Client: How does an antibody grip a site where arginines and lysines surround small hydrophobic patches, mostly on helices? The target is small ribosomal subunit protein uS15, from the Terrabacteria group.

Target sequence: MSDNRLHEKDTGSPEVQIAIFSERINHLTDHLKLHAHDHNSRRGLLQLVGKRRRLLNYLQRKDVERYRAVIAKLGLRR

Starting Fv: VH: QVQLQESGGGLVNLGGSMTLSCVASGFILFLYTMSWVRQTPEKTLELVAAIEPVEGIQYYPDTLKGRVTISRDNAKKTLYLQMSSLNFEDTALYYCARGESKVDAMVYWGQGTTVTVSS VL: DIELTQSPPSLPVSLGDQVSISCRSSQSLLDSKGNNLLHWYLQKPGQSPKLVIYKASNRFSGVPDRFSGSGSGTDFTLKISRVAAEDLGLYFCSQTLYDIPTFGSGTKLEIK

Here is the predicted structure of the unmutated complex.
């Protein structure tokens, strides 16, 4: 059985969006460690975490194996 | 200046419950891995609980799962440890510690608060 | 859980001695980036642990160069080339490879 799951879901897929949010979350976290009073960045960070959580919840409902794969790949734990 | 100060220890009866607090200053609490580590009377160090930055995923040793809970309140700058069903093996000095991602280790530790379980 | 075995449990010394402390892990501590996630702490009497060496061989900020760490995989050594009074206390190795850090049983460095 050929595994062709790499085709249509890579552009804009939940996995790609979660990875992008995860990178932005990491960047803002490091930024806030140095710039603790940057309230705009703090708000942005919390918004990104909420967006990522909603996508993770969506993925978990739709396809638990894809959810487990993205959690493992990105080092996220739930 | 990074500071961690634990409180809430003391004498507790076998089977009882207890909540420890750690007041954090000089940094934004939810941006760091925070941990509770205990030192037994034999001087053995053991992780009790950890909480990840931002999203706050919690980790517990298998032997403690179900009776300990780590939580944080960023507005109060306070980390908590709730323990229940306490037994004699829980007698220890409890430290709050902050992780440092570049080092991959706990770097800042408080002075600790002592919990003594008695019958 | 990853077990860390330290030896010796006690190490009586004279000031100026060269000493070594061993830490052996039940499994490799090498991560996918090539780092050995093994660290060394010193706990002086009445104090909390303080980081001395991180990732097997890196001295933490402010640690004198008489401290050195070595080893890879499962076997690690902390060396102190000229023990000073301020070096006395309880040494722990610790690993952070997975979610649950573990600690060695400790080595007490004390005056003969």
């Amino acid at each position: 059985m050929s595994d062709n799951r790499l085709h249509e879901k890579d552009t804009g897929s939940p996995e790609v969006q979660i990875a992008i949010f995860s990178e932005r979350i990491n960047h803002l976290t490091d930024h806030l460690k140095l710039h603790a009073h940057d309230h705009n960045s703090r708000r942005g960070l919390l918004q990104l975490v909420g967006k990522r959580r909603r996508l993770l919840n969506y993925l978990q409902r739709k396809d638990v194996e894809r959810y487990r794969a993205v959690i493992a790949k990105l080092g996220l734990r739930r | 200046q990074v500071q961690l100060q634990e409180s809430g220890g003391g004498l507790v009866n076998l089977g009882g419950s207890m909540t420890l607090s750690c007041v954090a200053s000089g940094f934004i609490l939810f941006l760091y891995t925070m941990s509770w580590v205990r030192q037994t009377p034999e001087k053995t160090l053991e992780l009790v609980a950890a909480i990840e930055p931002v999203e706050g995923i919690q980790y517990y040793p298998d032997t403690l799962k179900g009776r300990v809970t780590i939580s944080r309140d960023n507005a109060k700058k306070t980390l908590y440890l709730q323990m229940s069903s306490l037994n004699f093996e829980d007698t220890a000095l409890y430290y709050c510690a902050r992780g440092e991602s570049k080092v991959d280790a706990m770097v800042y530790w408080g002075q600790g608060t002592t919990v003594t379980v008695s019958s | 859980d990853i077990e860390l075995t330290q030896s010796p449990p006690s190490l009586p010394v004279s000031l100026g001695d060269q000493v070594s402390i061993s830490c052996r892990s039940s499994q490799s501590l090498l991560d996918s980036k090539g780092n050995n996630l093994l660290h060394w702490y010193l706990q002086k009497p009445g104090q909390s642990p303080k980081l001395v060496i991180y990732k097997a061989s890196n001295r933490f900020s402010g640690v004198p160069d008489r401290f050195s760490g070595s080893g890879s995989g499962t076997d690690f050594t902390l060396k102190i080339s000229r023990v000073a009074a301020e070096d006395l206390g309880l040494y722990f190795c610790s690993q952070t490879l997975y979610d649950i850090p573990t600690f060695g049983s400790g080595t007490k460095l004390e005056i003969k």

Consultant: Those long side chains offer both charged tips and greasy stems, so a binder has to balance charge pairing with packing. All structures and binding outcomes here are computational estimates, and none has been measured. H: and L: mark the binder's heavy and light chains, each numbered sequentially; unprefixed residues are the target's. Each variant is compared with the template, the best design so far.

Client: In CDR-H3, H:Ser101 only grazes Lys33. Is the H:S101R variant a better binder than the starting design?

Consultant: Yes, it is predicted to be better, and it becomes the template. The arginine lies against Asn26 and forms a salt bridge with Asp30. Its length and charge probably let it use an acidic spot that serine cannot reach.

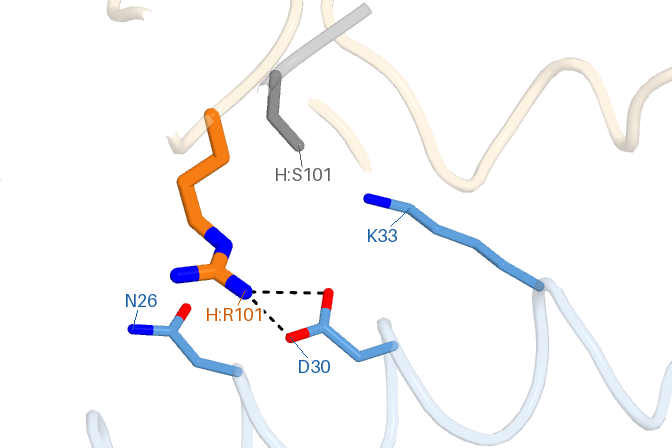
H:S101R near Asn26, Asp30 and Lys33, with the old side chain gray, the new one orange and the target's residues blue. Each close-up shows one of several predicted models, with close polar atoms joined by dashes; some don't hold up in repeat predictions, and the text doesn't count them.

Client: H:Phe30, in CDR-H1, rests against Arg42. Would H:F30V make a stronger or weaker candidate?

Consultant: Much weaker, the prediction suggests. Valine keeps no steady contact with the target. A flat ring can cover an arginine side chain, whereas valine is presumably too short.

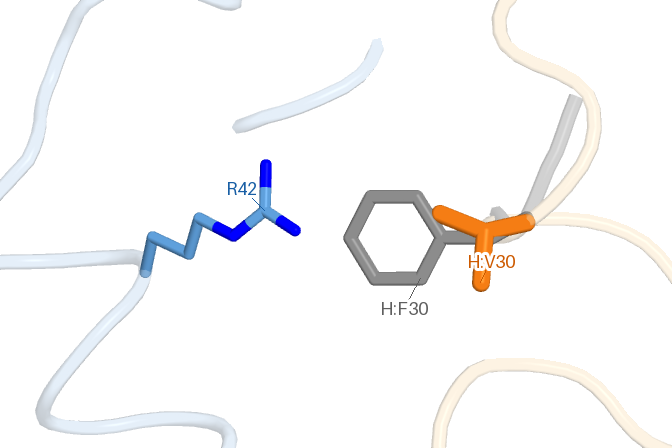
H:F30V beside Arg42.

Client: H:Ile28 touches Ala36, and H:Tyr59 in CDR-H2 lies against Arg77 and Arg78. Does H:I28L/H:Y59K bind more or less avidly?

Consultant: Less avidly, as modelled. Leucine still meets Ala36, but lysine hardly reaches Arg77. Trading a ring for a positive charge beside two arginines is the likelier cost, though the mutations are not separated.

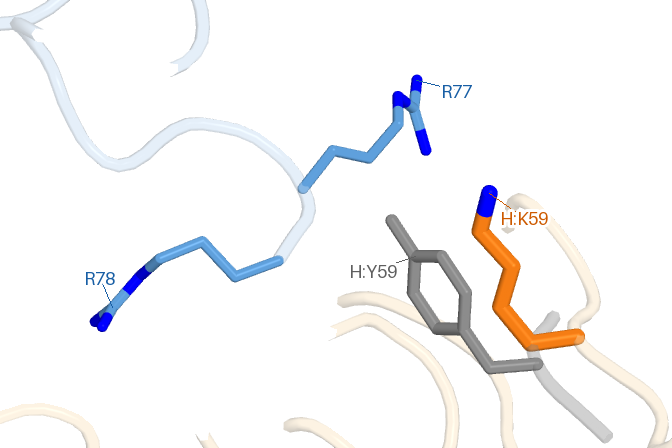
H:Y59K beside Arg77 and Arg78.

Client: H:Phe30 covers Arg42, and H:Tyr32 leans on Lys33. Does H:F30R/H:Y32W improve on the template?

Consultant: No, it is predicted to be a poorer binder. Tryptophan keeps the Lys33 contact, while the new arginine sits close to Arg42. Repulsion between like charges is plausible, but either mutation could contribute.

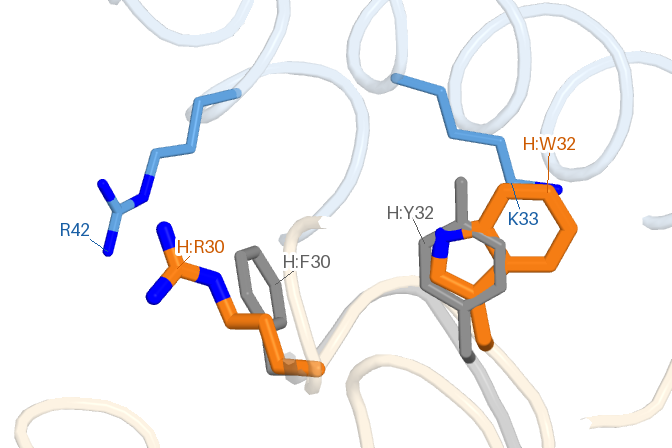
H:F30R/H:Y32W with Lys33 and Arg42.

Client: H:Ile57, in CDR-H2, nestles against Arg78. Is H:I57S a stronger or weaker candidate?

Consultant: Weaker, by the computed estimate. Serine gives up that packing and merely brushes Arg53. The arginine's stem probably favors a larger, nonpolar neighbor.

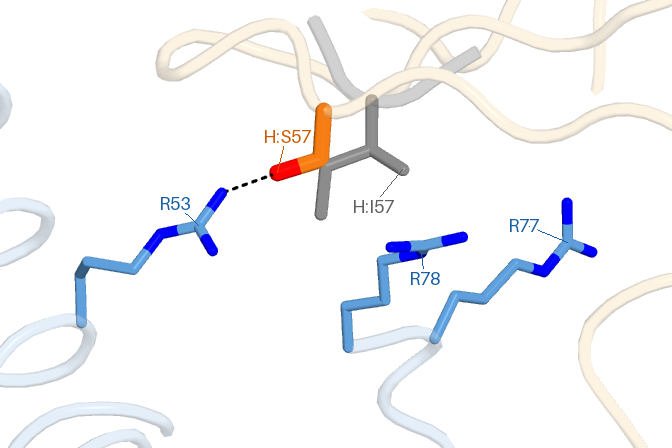
H:I57S among Arg53, Arg77 and Arg78.

Client: H:Pro53 has no steady target contact, and L:Tyr98 in CDR-L3 just skims Arg77. How avidly does H:P53Q/L:Y98D bind?

Consultant: More avidly than the template in the prediction, so both mutations carry forward. Glutamine lightly touches Asn26 and Thr29, and aspartate only skims Arg77. Such faint contacts explain little; negative charge near the arginine or altered loop flexibility might help.

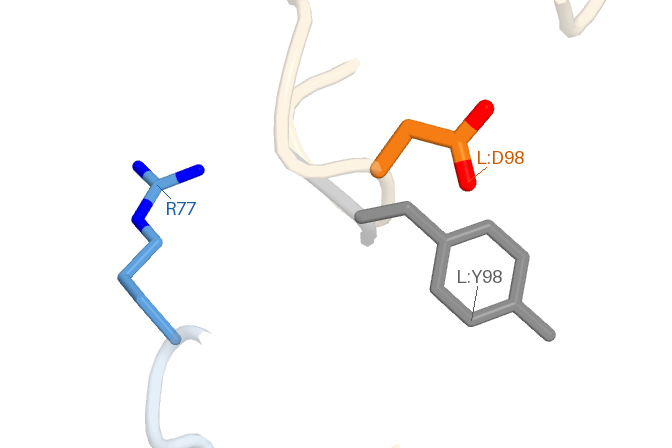
L:Y98D beside Arg77.

Client: H:Glu52 and L:Asp98 both sit at the edge of Arg77. Is H:E52Y/L:D98E a better binder?

Consultant: No, it is expected to be poorer. Tyrosine gains packing against Arg77, while the light-chain glutamate has no steady contact. Removing an acid from this basic region may outweigh the new packing, though the longer side chain at L:98 could also matter.

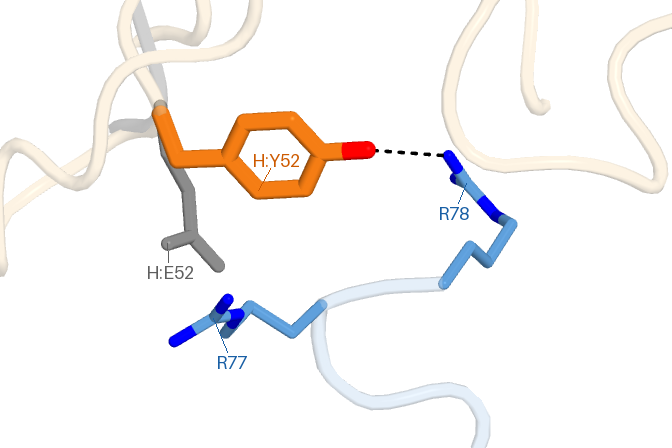
H:E52Y near Arg77 and Arg78.

Client: H:Tyr59 lies against Arg77 in this template. Would H:Y59F be stronger or weaker?

Consultant: Neither; it seems equivalent in the prediction, and the template stays. Phenylalanine holds no steady contact here, so the tyrosine's hydroxyl and packing apparently add little in this setting.

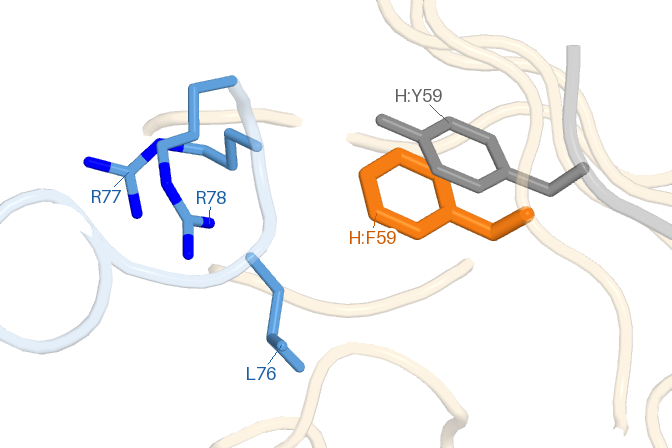
H:Y59F near Leu76, Arg77 and Arg78.

Client: L:Ser32, in CDR-L1, hydrogen-bonds to the backbone of Ala72 and Lys73 and sits against Lys73. Does L:S32T bind more or less avidly?

Consultant: About equally avidly, as computed, so serine stays. Threonine makes only glancing contact with both residues. Those hydrogen bonds may be worth little, perhaps because water can replace them.

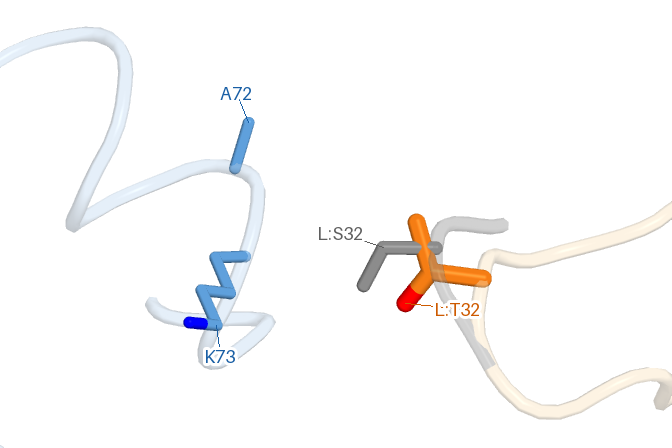
L:S32T beside Ala72 and Lys73.

Client: H:Glu55 touches Val49 and forms salt bridges with Arg52 and Arg53; H:Arg101 meets Asn26 and pairs with Asp30. Is H:E55I/H:R101Y a better binder?

Consultant: No, it is predicted to be far poorer. Isoleucine keeps only Val49, tyrosine just grazes Lys33, and the binder shifts on the target. H:Phe30 gains Leu45 and Leu46, but that apparently cannot make up for losing salt bridges at both positions.

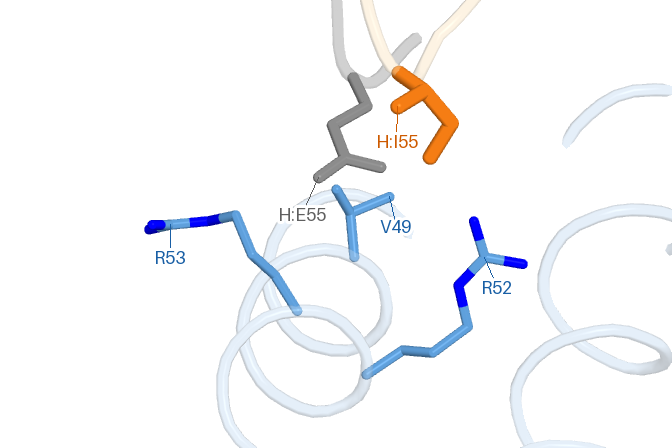
H:E55I with Val49, Arg52 and Arg53.

Client: Again H:Phe30 covers Arg42, and H:Glu55 contacts Val49, Arg52 and Arg53. Would H:F30K/H:E55L be stronger or weaker?

Consultant: Far weaker, the model suggests. No reliable binding arrangement emerges, so the new contacts cannot be read. Adding a positive charge and removing a negative one probably suits this arginine-rich face badly.

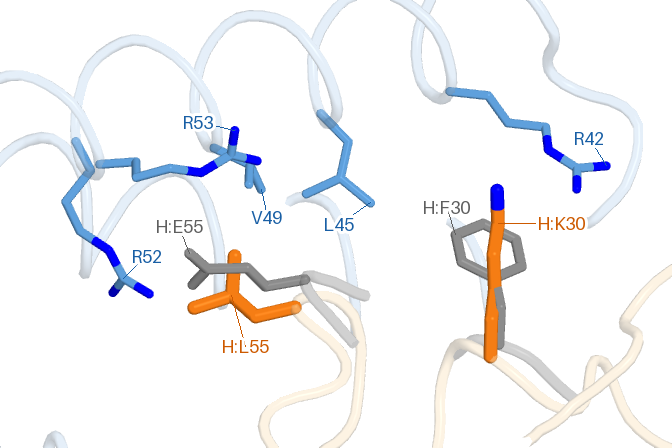
H:F30K/H:E55L with Arg42, Leu45, Val49, Arg52 and Arg53.

Client: With H:Arg101 against Asn26 and Asp30, does H:R101Y alone bind more or less avidly?

Consultant: Less avidly, by prediction. Tyrosine scarcely touches Asn26 and loses the Asp30 salt bridge, which suggests that charge matters here beyond bulk. The drop is smaller than with H:E55I/H:R101Y, implying that H:Glu55 contributes too.

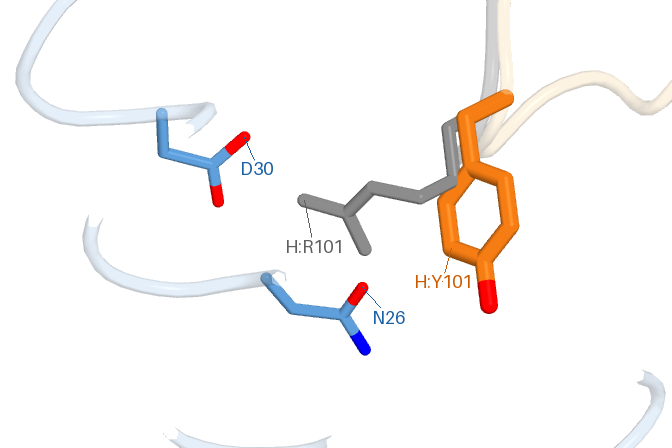
H:R101Y beside Asn26 and Asp30.

Client: H:Leu31 fits against Thr29, Leu32 and Lys33, while L:Lys33 lightly touches Lys73. Is H:L31G/L:K33Q an improvement?

Consultant: No, it is modelled as a much poorer binder. Glycine only brushes Thr29 and Lys33, although H:Ile28 picks up Leu32 and Lys33, and the glutamine hydrogen-bonds to the Lys73 backbone. Losing leucine's hydrophobic fit is the likely cause, though it is not tested alone.

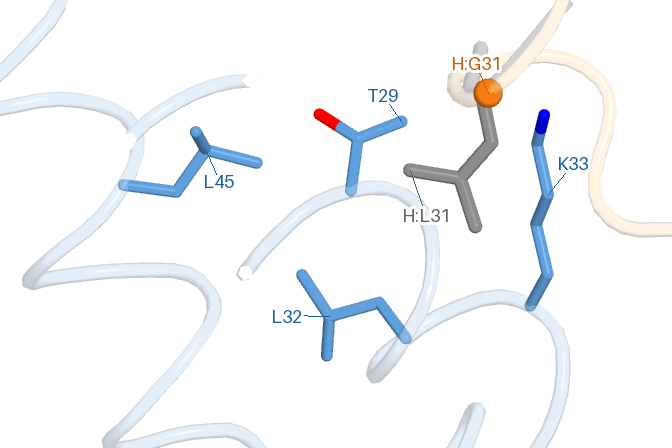
H:L31G among Thr29, Leu32, Lys33 and Leu45.

Client: H:Tyr32 leans on Lys33. Would H:Y32Q be a stronger or weaker candidate?

Consultant: Weaker, it seems from the prediction. Glutamine makes only faint contact with Lys33. An aromatic face probably supports the lysine better than a flexible polar chain does.

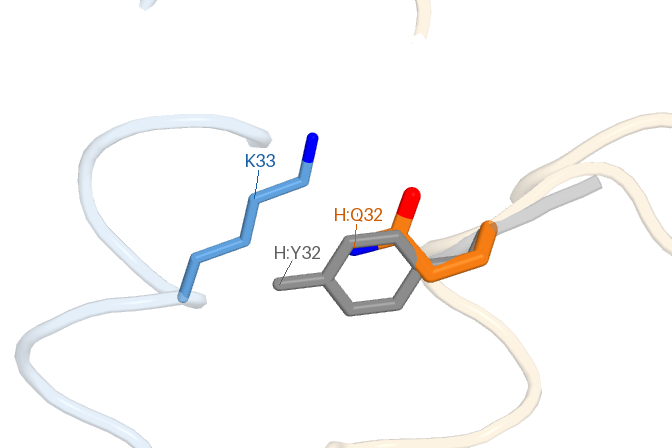
H:Y32Q beside Lys33.

Client: L:Asp99, in CDR-L3, sits against Arg77. Does L:D99N bind more or less avidly?

Consultant: More avidly, as computed, and it becomes the template. Asparagine sits against Arg77 too, so the contacts do not explain the gain. The aspartate has no salt bridge in the preceding template, and a neutral amide may be easier to bury beside L:Asp98.

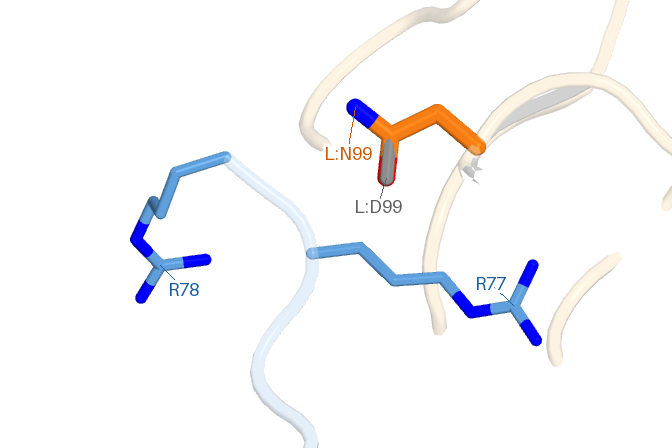
L:D99N near Arg77 and Arg78.

Client: H:Tyr59 now rests on Arg77 and hydrogen-bonds to its backbone, while H:Asp104 in CDR-H3 forms a salt bridge with it. Is H:Y59F/H:D104N a better binder?

Consultant: Yes, it is predicted to be better, and both mutations join the template. Phenylalanine lies against Arg77 and Arg78; asparagine only grazes Arg77, and a backbone hydrogen bond from L:Asp98 disappears. Broader packing may outweigh the lost polar contacts. H:Y59F alone is neutral on an earlier template, so the gain could come from H:D104N or from the combination.

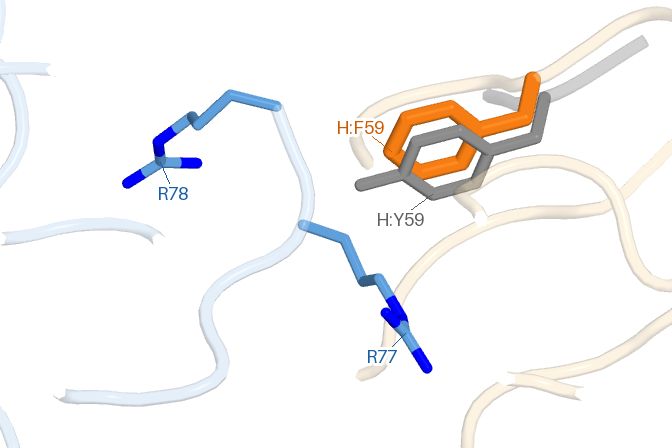
H:Y59F with Arg77 and Arg78.

Client: In CDR-L1, L:Lys33 skims Lys73 and Leu74, and L:Leu37 skims Arg77. Would L:K33D/L:L37Y be stronger or weaker?

Consultant: Much weaker, according to the model. Aspartate finds no steady partner, and tyrosine presses against Arg77. The binder shifts, gaining contacts with Leu76 but losing the packing of H:Ile57 and H:Phe59 on the terminal arginines. The larger ring may crowd that region, though either mutation could be responsible.

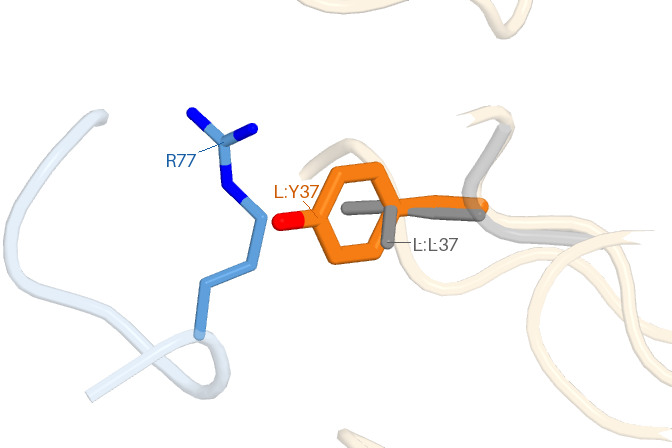
L:L37Y beside Arg77, with the old binder laid onto the new pose.

Client: H:Phe30 still covers Arg42. Does H:F30N bind more or less avidly?

Consultant: Far less avidly, in the prediction. Asparagine has no steady contact, and the binder moves. Despite new contacts elsewhere, H:Glu55, H:Ile57 and H:Phe59 all lose Arg78. As with valine, a smaller side chain seems unable to replace the ring, which may help position the whole interface.

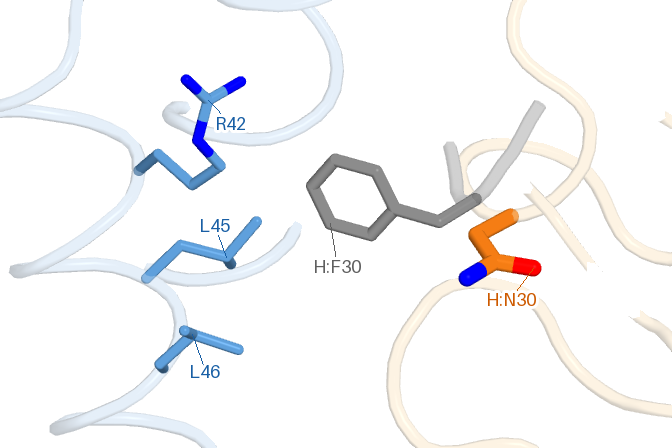
H:F30N near Arg42, Leu45 and Leu46.

Client: Which design comes out best overall?

Consultant: The one carrying H:P53Q/H:Y59F/H:S101R/H:D104N/L:Y98D/L:D99N. It is predicted to bind far better than the starting design, with a confidently modelled interface.

Its sequence: VH: QVQLQESGGGLVNLGGSMTLSCVASGFILFLYTMSWVRQTPEKTLELVAAIEQVEGIQFYPDTLKGRVTISRDNAKKTLYLQMSSLNFEDTALYYCARGERKVNAMVYWGQGTTVTVSS VL: DIELTQSPPSLPVSLGDQVSISCRSSQSLLDSKGNNLLHWYLQKPGQSPKLVIYKASNRFSGVPDRFSGSGSGTDFTLKISRVAAEDLGLYFCSQTLDNIPTFGSGTKLEIK

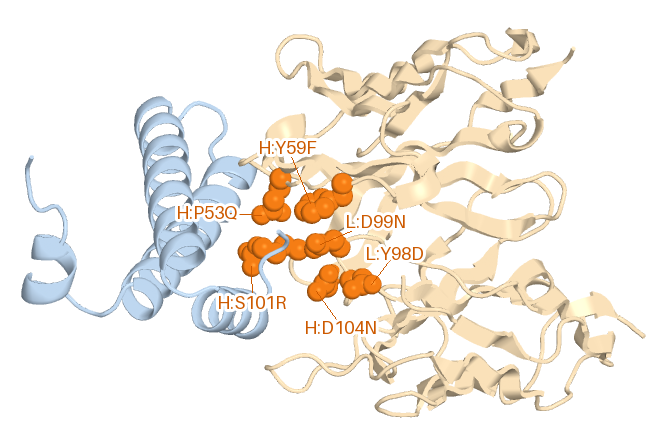
The whole final complex, with the target pale blue, the binder pale orange and the side chains that differ from the start as orange spheres.

Client: What does this target want from a binder?

Consultant: The predictions favor aromatic and hydrophobic packing from CDR-H1: phenylalanine at H:30 against Arg42, a ring at H:32 against Lys33, and probably leucine at H:31 against Thr29, Leu32 and Lys33. They also favor well-placed charges, with arginine at H:101 for Asp30 and glutamate at H:55 for Arg52 and its neighboring arginines.

Around Arg77 and Arg78, they favor nonpolar bulk at H:57 and a ring at H:59. More acid is not always better there: the best design keeps H:Glu52 and L:Asp98 but has neutral amides at L:99 and H:104, with only the L:99 change tested alone.

They disfavor shrinking the packing residues or removing the charges at H:55 and H:101. On the evidence of paired mutations, it also seems best to avoid positive charges facing the target's arginines, and possibly extra bulk at L:37.